# A nanobody against a pyridine nucleotide-disulphide oxidoreductase dimerisation domain

A loop aspartate, just beyond an isoleucine-rich helix, is the most distinctive residue of this binding site. The target is a pyridine nucleotide-disulphide oxidoreductase dimerisation domain-containing protein from Actinomycetota, possibly just one domain of it, and the binder was a 118-residue nanobody. All structures and binding outcomes here came from computational prediction, not measurement.

Target sequence: MLVSTHYYSDVAYGWALEDTTSFCKLLADRSTRTLVGAHIIGPHASSLIQQLIQGIRYDRTIDEMATGQYYIHPALGEVIENALLGFGAA

Starting nanobody: QVQLQESGGGLVQPGGSLRLSCAASGSISEALAMGWYRQVPGKERELVATININGNTRFADSARGRFTISRGNAKNTVYLQMNNLKPEDTAVYYCWSLWDSPLLEATWGQGTQVTVSS

Here is the predicted structure of the unmutated complex.
């Protein structure tokens, strides 16, 4: 099982909010590189997790979710992008 | 609170078949995805097969071509048909589900033992 954790403060928008405790933790299967679960703790968690729900509905891998779309900068959604990239390349 | 109940495990000879069943209770919504993971003692739990709400399936390489996953007629029910079983398939098989909810937390069954030996 792969694990990737990124804090809101690791992206420009979250850093500007001075949020030092909120985070996104993702779990993925090593062989298929698909999500097993997600934990987002912090403001706007339900809005942020919606990206992952859509990815699962359309059968995307963590790699496809990370690089198959453009993430707006600066925006809090970059926490999800960074958490997905944090699994590393296949 | 969602709970998963697995059944269908057991002892089978190499080359044999088993069908695992899993049903979720405690939710009126449909699961975003369901499937099966397995664990051999001392190793991490690994994916066997999953099926999402749209019917898309994924398989571990070791299961592809031998195993089939399907949703049942009953809401939040999934079946794993395992054919041409090998001793390497011996493990505890766990039902897994993800829910279309703000938490996106995995729910796990208690596990059912599958043993393949002569």
């Amino acid at each position: 099982m792969l694990v990737s954790t990124h804090y809101y403060s690791d992206v420009a928008y979250g850093w500007a909010l001075e949020d030092t405790t909120s985070f996104c933790k993702l779990l993925a299967d090593r062989s298929t590189r698909t999500l097993v679960g997600a934990h987002i703790i912090g403001p706007h968690a339900s809005s942020l997790i919606q990206q992952l729900i859509q990815g699962i509905r359309y059968d995307r891998t963590i790699d496809e979710m990370a690089t198959g779309q453009y993430y707006i900068h600066p925006a809090l959604g970059e926490v999800i992008e960074n958490a997905l990239l944090g699994f590393g390349a296949a | 609170q969602v709970q998963l109940q697995e059944s269908g495990g057991g002892l089978v000879q190499p080359g044999g078949s088993l069908r695992l069943s899993c049903a979720a209770s405690g939710s009126i919504s449909e699961a975003l995805a369901m499937g099966w993971y397995r664990q051999v003692p001392g190793k991490e739990r690994e994916l066997v097969a999953t099926i999402n709400i749209n019917g898309n399936t994924r398989f571990a390489d070791s299961a592809r071509g031998r195993f089939t996953i399907s949703r049942g007629n009953a809401k939040n029910t999934v079946y794993l048909q395992m054919n041409n079983l090998k001793p390497e398939d011996t493990a505890v098989y766990y039902c897994w589900s993800l829910w279309d909810s703000p938490l996106l937390e995995a729910t796990w069954g208690q596990g059912t033992q599958v043993t393949v030996s002569s």

Residues are numbered sequentially along each chain, not by an antibody scheme. In the starting model, CDR2 met that aspartate, Asp59, while CDR1 and CDR3 lay against the target's helix at Ile49 to Arg57. CDR3 and the framework also covered the target's strand at Val36 to His39. Each variant was made from, and compared with, the working design, the best found up to that point.

## CDR2 beside the target's Asp59

R58Y replaced a binder arginine that packed on the target's Thr34 and held Asp59 through a salt bridge and a backbone hydrogen bond. The mutation was predicted to be severely deleterious, and no reliable pose emerged. Tyrosine has no positive charge, so losing the salt bridge was a likely cause.

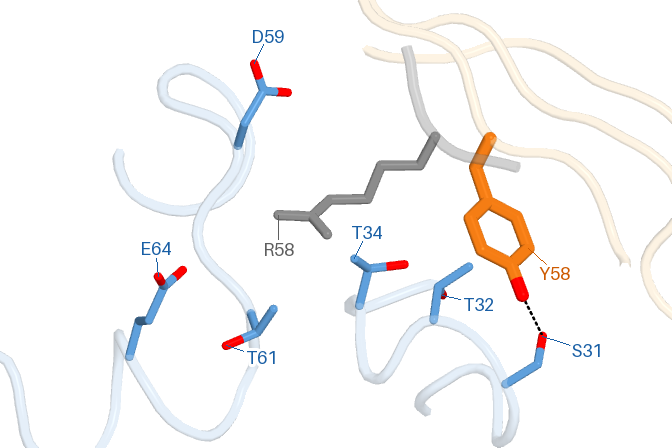
R58Y near the target's Thr34 and Asp59, with the old side chain gray, the new one orange and target residues blue. These views use one predicted model apiece and draw its polar contacts as dashes; some don't hold up in repeat predictions, and the text doesn't count them.

N56D changed a binder asparagine that rested against the target's Asp59. It ranked higher and became the working design. The aspartate kept the same packing, and the contacts did not explain the gain, since neighbouring carboxylates would ordinarily repel.

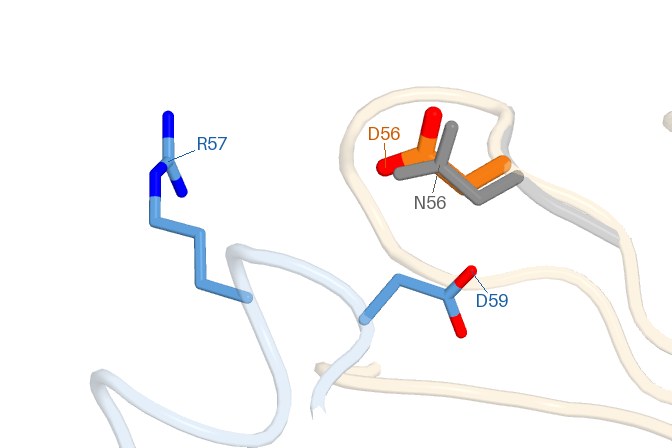
N56D beside the target's Arg57 and Asp59.

## CDR3 and CDR1 along the target's helices

L103Y enlarged a CDR3 leucine that only grazed the target's Ala38, Ile40 and Ile49. It was expected to hurt binding. The tyrosine reached the target's His39 and Ile41, and binder Tyr37 and Leu98 gained contacts. However, binder Tyr37 and Trp96 lost their packing and hydrogen bond, respectively, to the target's Val36, and binder Leu47 lost its backbone bond to the target's Asp29. The ring may have displaced the whole nanobody.

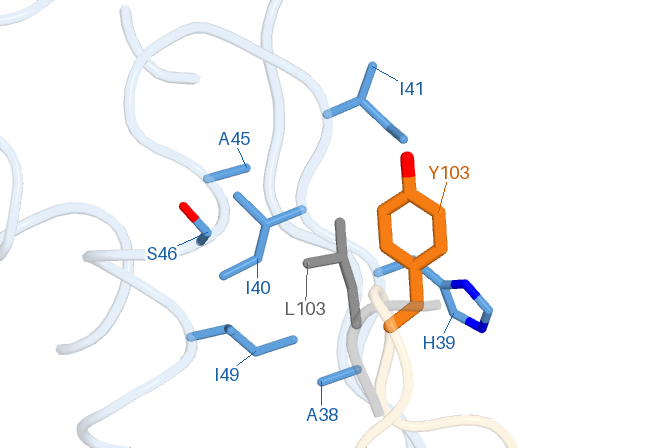
L103Y among the target's Ala38, His39, Ile41 and Ile49.

L32D put a charge in CDR1, where leucine had packed on the target's Ile53 and Ile56. The variant ranked far lower and could not be placed with confidence. Burying a carboxylate against these hydrocarbon side chains would probably cost water contacts with nothing in return.

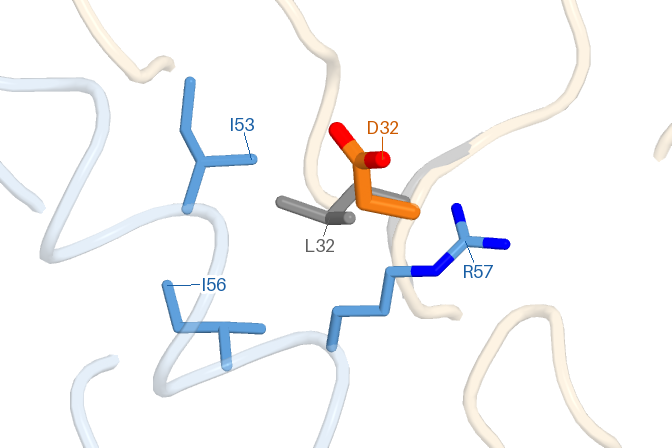
L32D facing the target's Ile53, Ile56 and Arg57.

L103M gave a flexible side chain to the position that brushed the target's Ala38, Ile40 and Ile49. It was predicted to impair binding. Methionine settled against the target's His39, while the framework lost its packing on Val36, its salt bridge to Arg30 and its backbone bond to Asp29. As with tyrosine, a local contact seemed to come at the framework's expense.

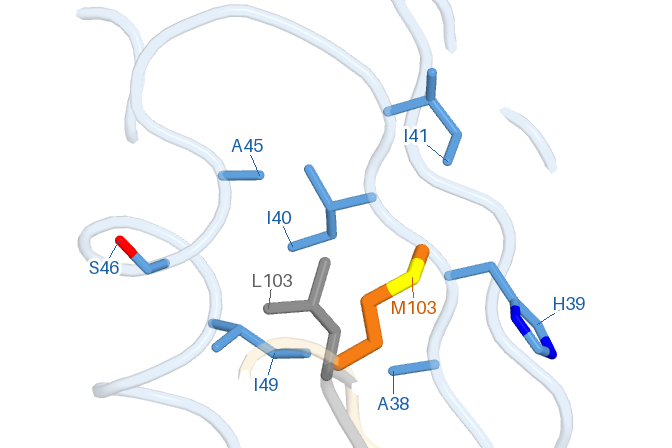
L103M near the target's Ala38, His39 and Ile49.

## CDR2 at the end of the helix

D56Y exchanged the binder aspartate lying against the target's Asp59 for an aromatic ring. The prediction was that this would be harmful. Tyrosine touched the target's Tyr58 as well as Asp59, and binder Leu98 reached the target's Ile56, but contacts with the target's Val36 and Asp29 disappeared. The extra bulk may have tipped the binder away from them.

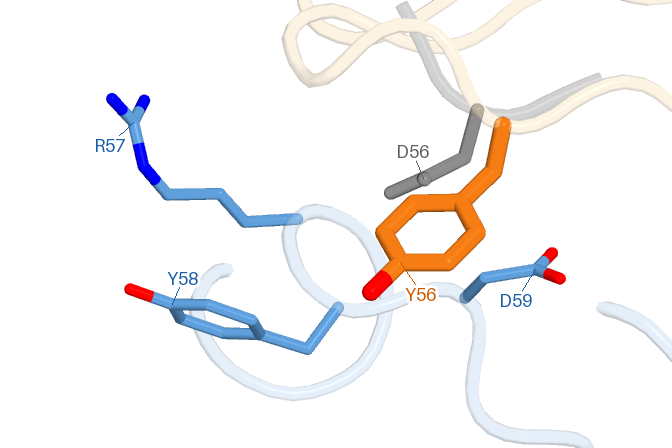
D56Y beside the target's Arg57, Tyr58 and Asp59.

N52F removed a binder asparagine that hydrogen-bonded to the backbone of the target's Ile56 and Arg57. It was predicted to be strongly deleterious, leaving no dependable pose. A small amide suits the exposed backbone at a helix end, whereas phenylalanine cannot make these bonds and probably crowded the site.

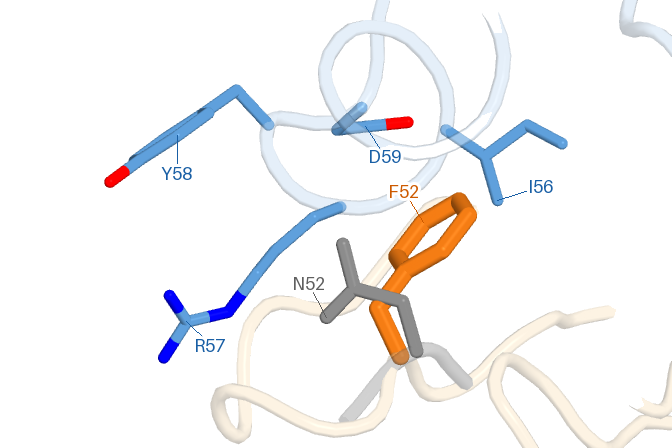
N52F next to the target's Ile56, Arg57 and Asp59.

T57I altered a binder threonine that made only glancing contact with the target's Asp59. This mutation was expected to help and joined N56D in the working design. Isoleucine had no persistent contact with the target, so any benefit was presumably indirect, perhaps through the shape of CDR2.

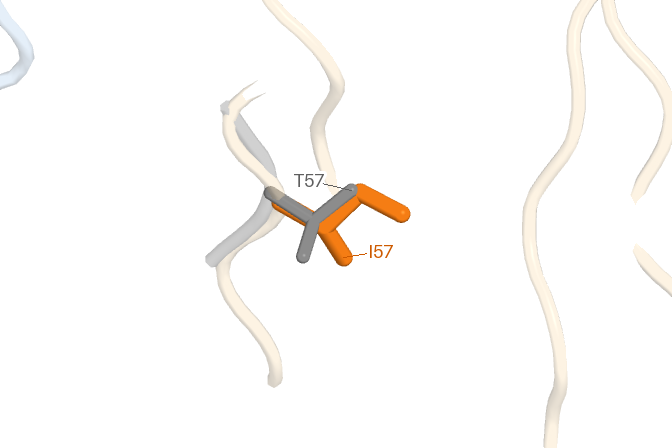
T57I, with no target residue close enough to be drawn.

## CDR3 between strand and helix

L103Y was tried on this new background, where the leucine lightly touched the target's Ile40 and Ile49. It ranked lower. Tyrosine packed on the target's Ile41 with no losses seen elsewhere, so a displaced framework could not be the whole explanation at this position.

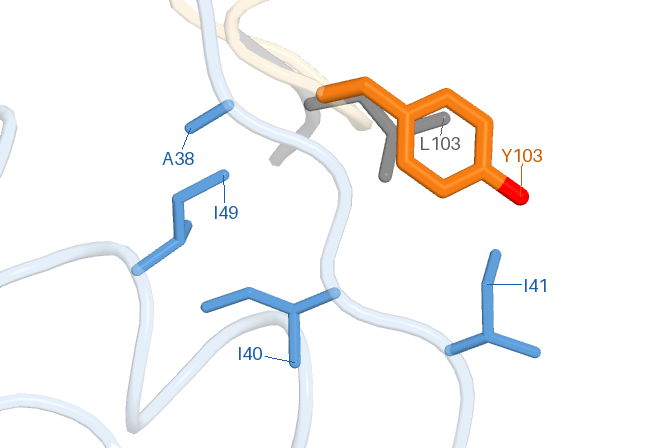
L103Y near the target's Ile40, Ile41 and Ile49.

L104G stripped the side chain from a binder leucine nestled among the target's Ala38, Ile49, Leu52, Ile53 and Ile56, with its backbone hydrogen-bonded to that of Ala38. The mutation was predicted to impair binding greatly, and no convincing complex formed. Glycine would leave this hydrophobic pocket empty and might also loosen the loop.

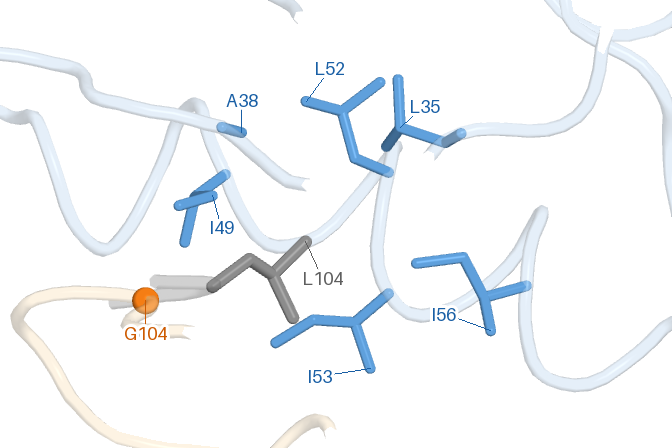
L104G laid onto the earlier design's pose, among the target's Ala38, Ile49, Leu52, Ile53 and Ile56.

W96L shrank a binder tryptophan that both packed on the target's Val36 and hydrogen-bonded to its backbone. The variant ranked far lower, with its placement unresolved. Leucine remains hydrophobic but lacks the indole's breadth and NH donor, and either loss could have mattered.

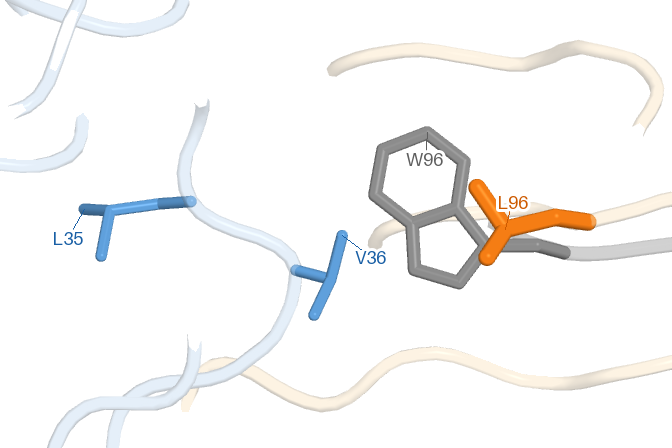
W96L beside the target's Leu35 and Val36.

D100F placed an aromatic ring where a binder aspartate leaned on the target's Ile53. It was expected to hurt considerably. Phenylalanine packed on the target's Ile49 and Ile53, and binder Tyr37 and Asn54 made new contacts. Yet binder Leu32 left the target's Ile56, and the framework lost its Val36 packing and its backbone bond to Asp29. The ring apparently fitted the hydrophobic surface only by shifting the binder.

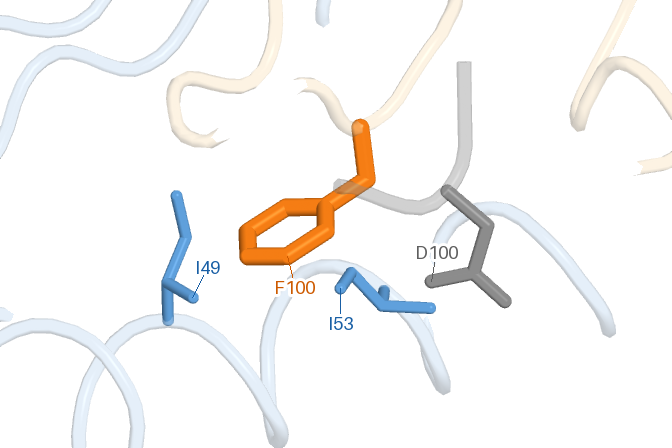
D100F near the target's Ile49 and Ile53, with the old binder laid onto the new pose.

L104E swapped the leucine in the pocket between the target's Ala38 and helix for a glutamate. This was predicted to be very harmful, and the model found no trustworthy pose. The pocket's nonpolar lining likely offered the charge no partner.

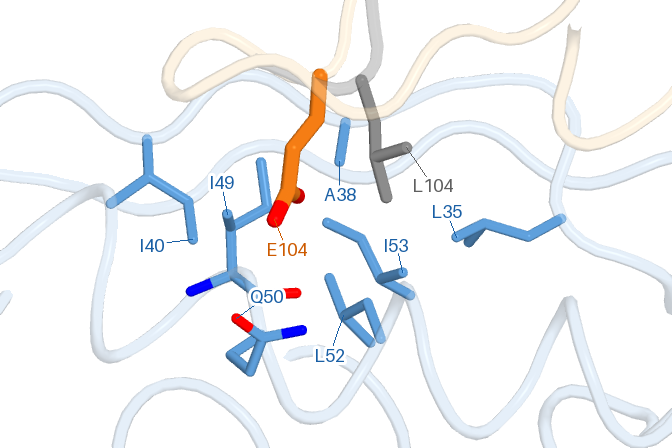
L104E laid onto the earlier design's pose, near the target's Ala38, Ile49, Leu52 and Ile53.

L104F offered the same leucine-filled pocket a larger hydrophobic group. It ranked far lower, and its docking was uncertain. Hydrophobicity alone seemed insufficient, perhaps because the rigid ring was too wide.

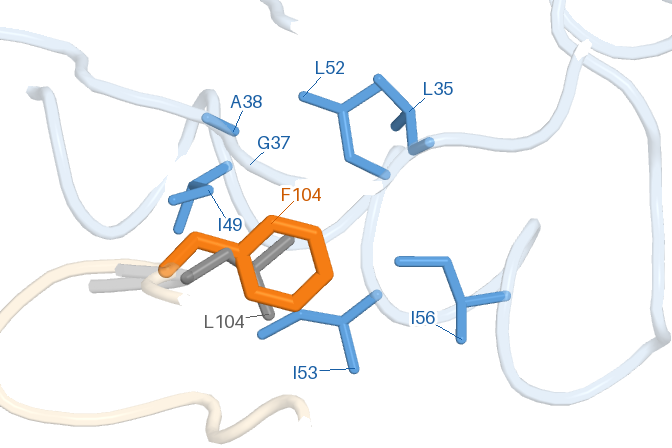
L104F among the target's Ala38, Ile49, Leu52, Ile53 and Ile56.

L104T put a short, polar side chain where leucine reached the target's Leu52 and Ile56. A large deleterious effect was predicted, again without a credible pose. Threonine probably underfilled the pocket, and together these substitutions suggested a need for both leucine's shape and its nonpolar character.

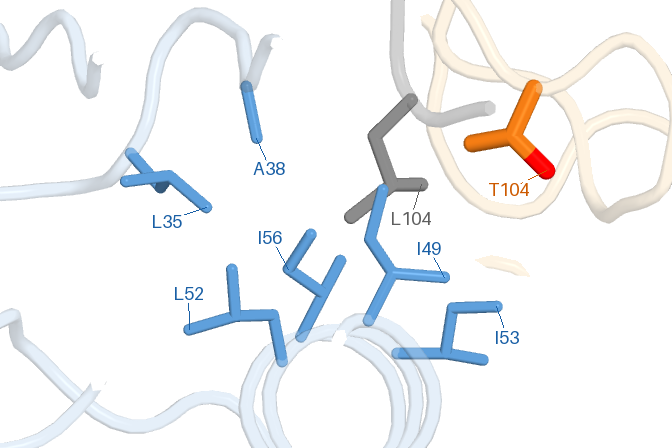
L104T laid onto the earlier design's pose, near the target's Ala38, Leu52 and Ile56.

## Positions along the CDR2 and CDR3 loops

D56N restored the original amide in place of the binder aspartate, which packed on the target's Asp59 despite their like charges. The reversal was predicted to impair binding. Asparagine made the same packing contact, so the preference for aspartate held on a second background but remained unexplained.

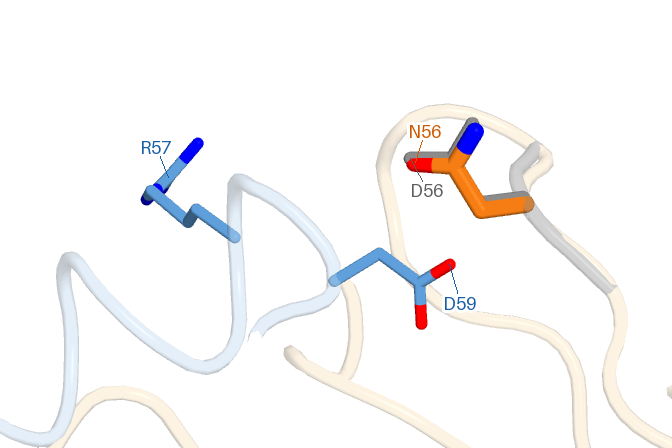
D56N beside the target's Arg57 and Asp59.

P102N replaced a CDR3 proline that skimmed the target's Ser46 and Ile49. It was predicted to be beneficial and was carried into the working design. Asparagine made no lasting target contact, but binder Leu103 now packed on Ser46 and Ile49. Meanwhile, binder Leu104 and Glu105 gave up packing on the target's Ala38 and His39, respectively. Removing proline's backbone constraint may have let the loop settle toward the helix.

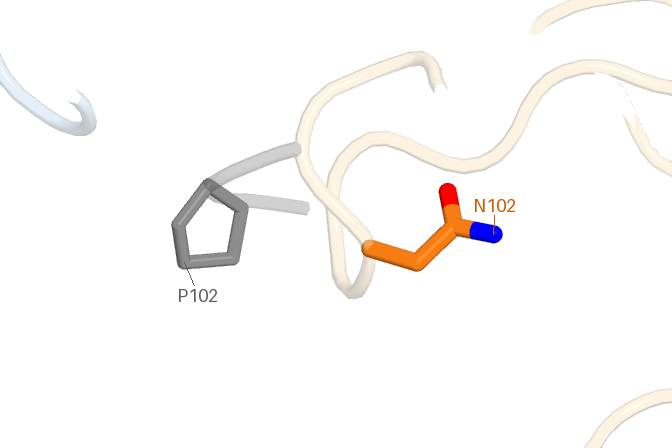
P102N, with the old binder laid onto the new pose and no target residue close enough to be drawn.

N52R lengthened and charged the binder residue that bonded to the backbone of the target's Ile56 and Arg57. The variant ranked far lower and had no well-defined pose. Arginine can donate hydrogen bonds but, like phenylalanine, was probably too large for asparagine's place.

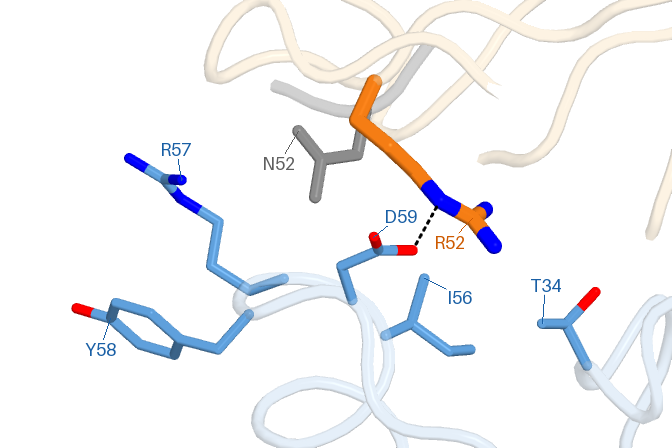
N52R near the target's Ile56, Arg57 and Asp59.

L103I moved the branch point of the binder leucine now packed on the target's Ser46 and Ile49. It was expected to hurt badly. Isoleucine only brushed the target's Ala38, His39 and Ile49. Binder Arg58, Leu98 and Leu104 gained contacts, but the framework lost links to the target's Val36, Arg30 and Asp29. Since tyrosine and methionine had also ranked lower, leucine's particular shape appeared to suit this loop.

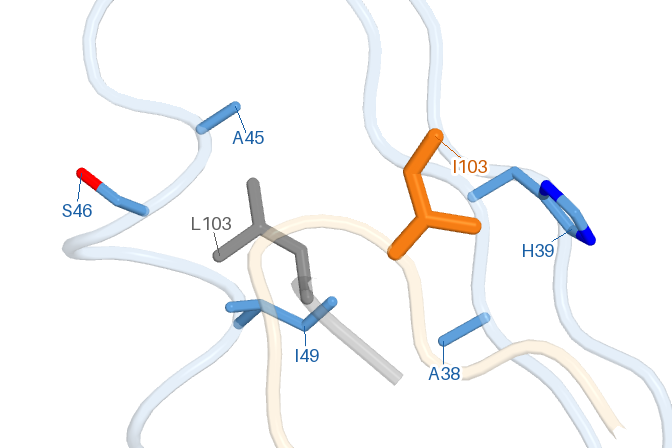
L103I near the target's His39, Ser46 and Ile49.

## The final design

The best design overall was N56D+T57I+P102N, which ranked far higher than the start and had a confidently predicted interface.

Final nanobody: QVQLQESGGGLVQPGGSLRLSCAASGSISEALAMGWYRQVPGKERELVATININGDIRFADSARGRFTISRGNAKNTVYLQMNNLKPEDTAVYYCWSLWDSNLLEATWGQGTQVTVSS

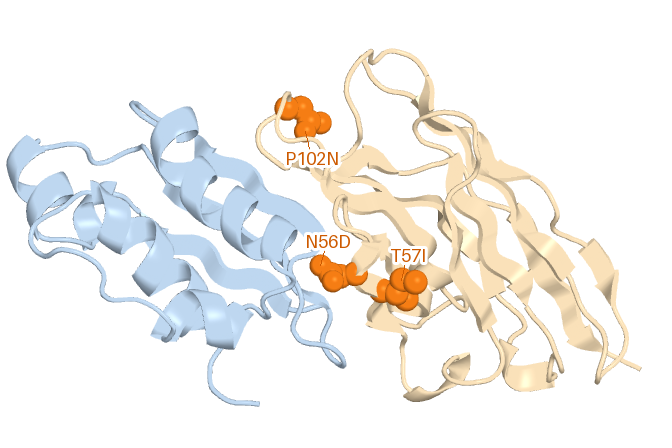
The final complex, with the target pale blue, the binder pale orange and side chains that differ from the start as orange spheres.

## What this target wants from a binder

The predictions favored leucine at binder position 104, filling the pocket of the target's Ile49, Leu52, Ile53 and Ile56 and pairing its backbone with Ala38. Around it, they favored a nonpolar Leu32 on the helix, Leu103 against the target's Ser46 and Ile49, and Trp96 packing on and bonding to the target's Val36. In CDR2, they favored a compact Asn52 for the helix-end backbone and a positive Arg58 for the target's Asp59.

The predicted gains came at the margins, from Asp56, Ile57 and Asn102 in the binder, none of which added a direct contact of its own. The models disfavored charge at binder positions 32 and 104, aromatic rings at 52, 56, 58, 100, 103 and 104, and even hydrophobic substitutes for Leu103 and Leu104. New contacts were a poor trade whenever the framework lost its packing on the target's Val36 and its backbone bond to Asp29.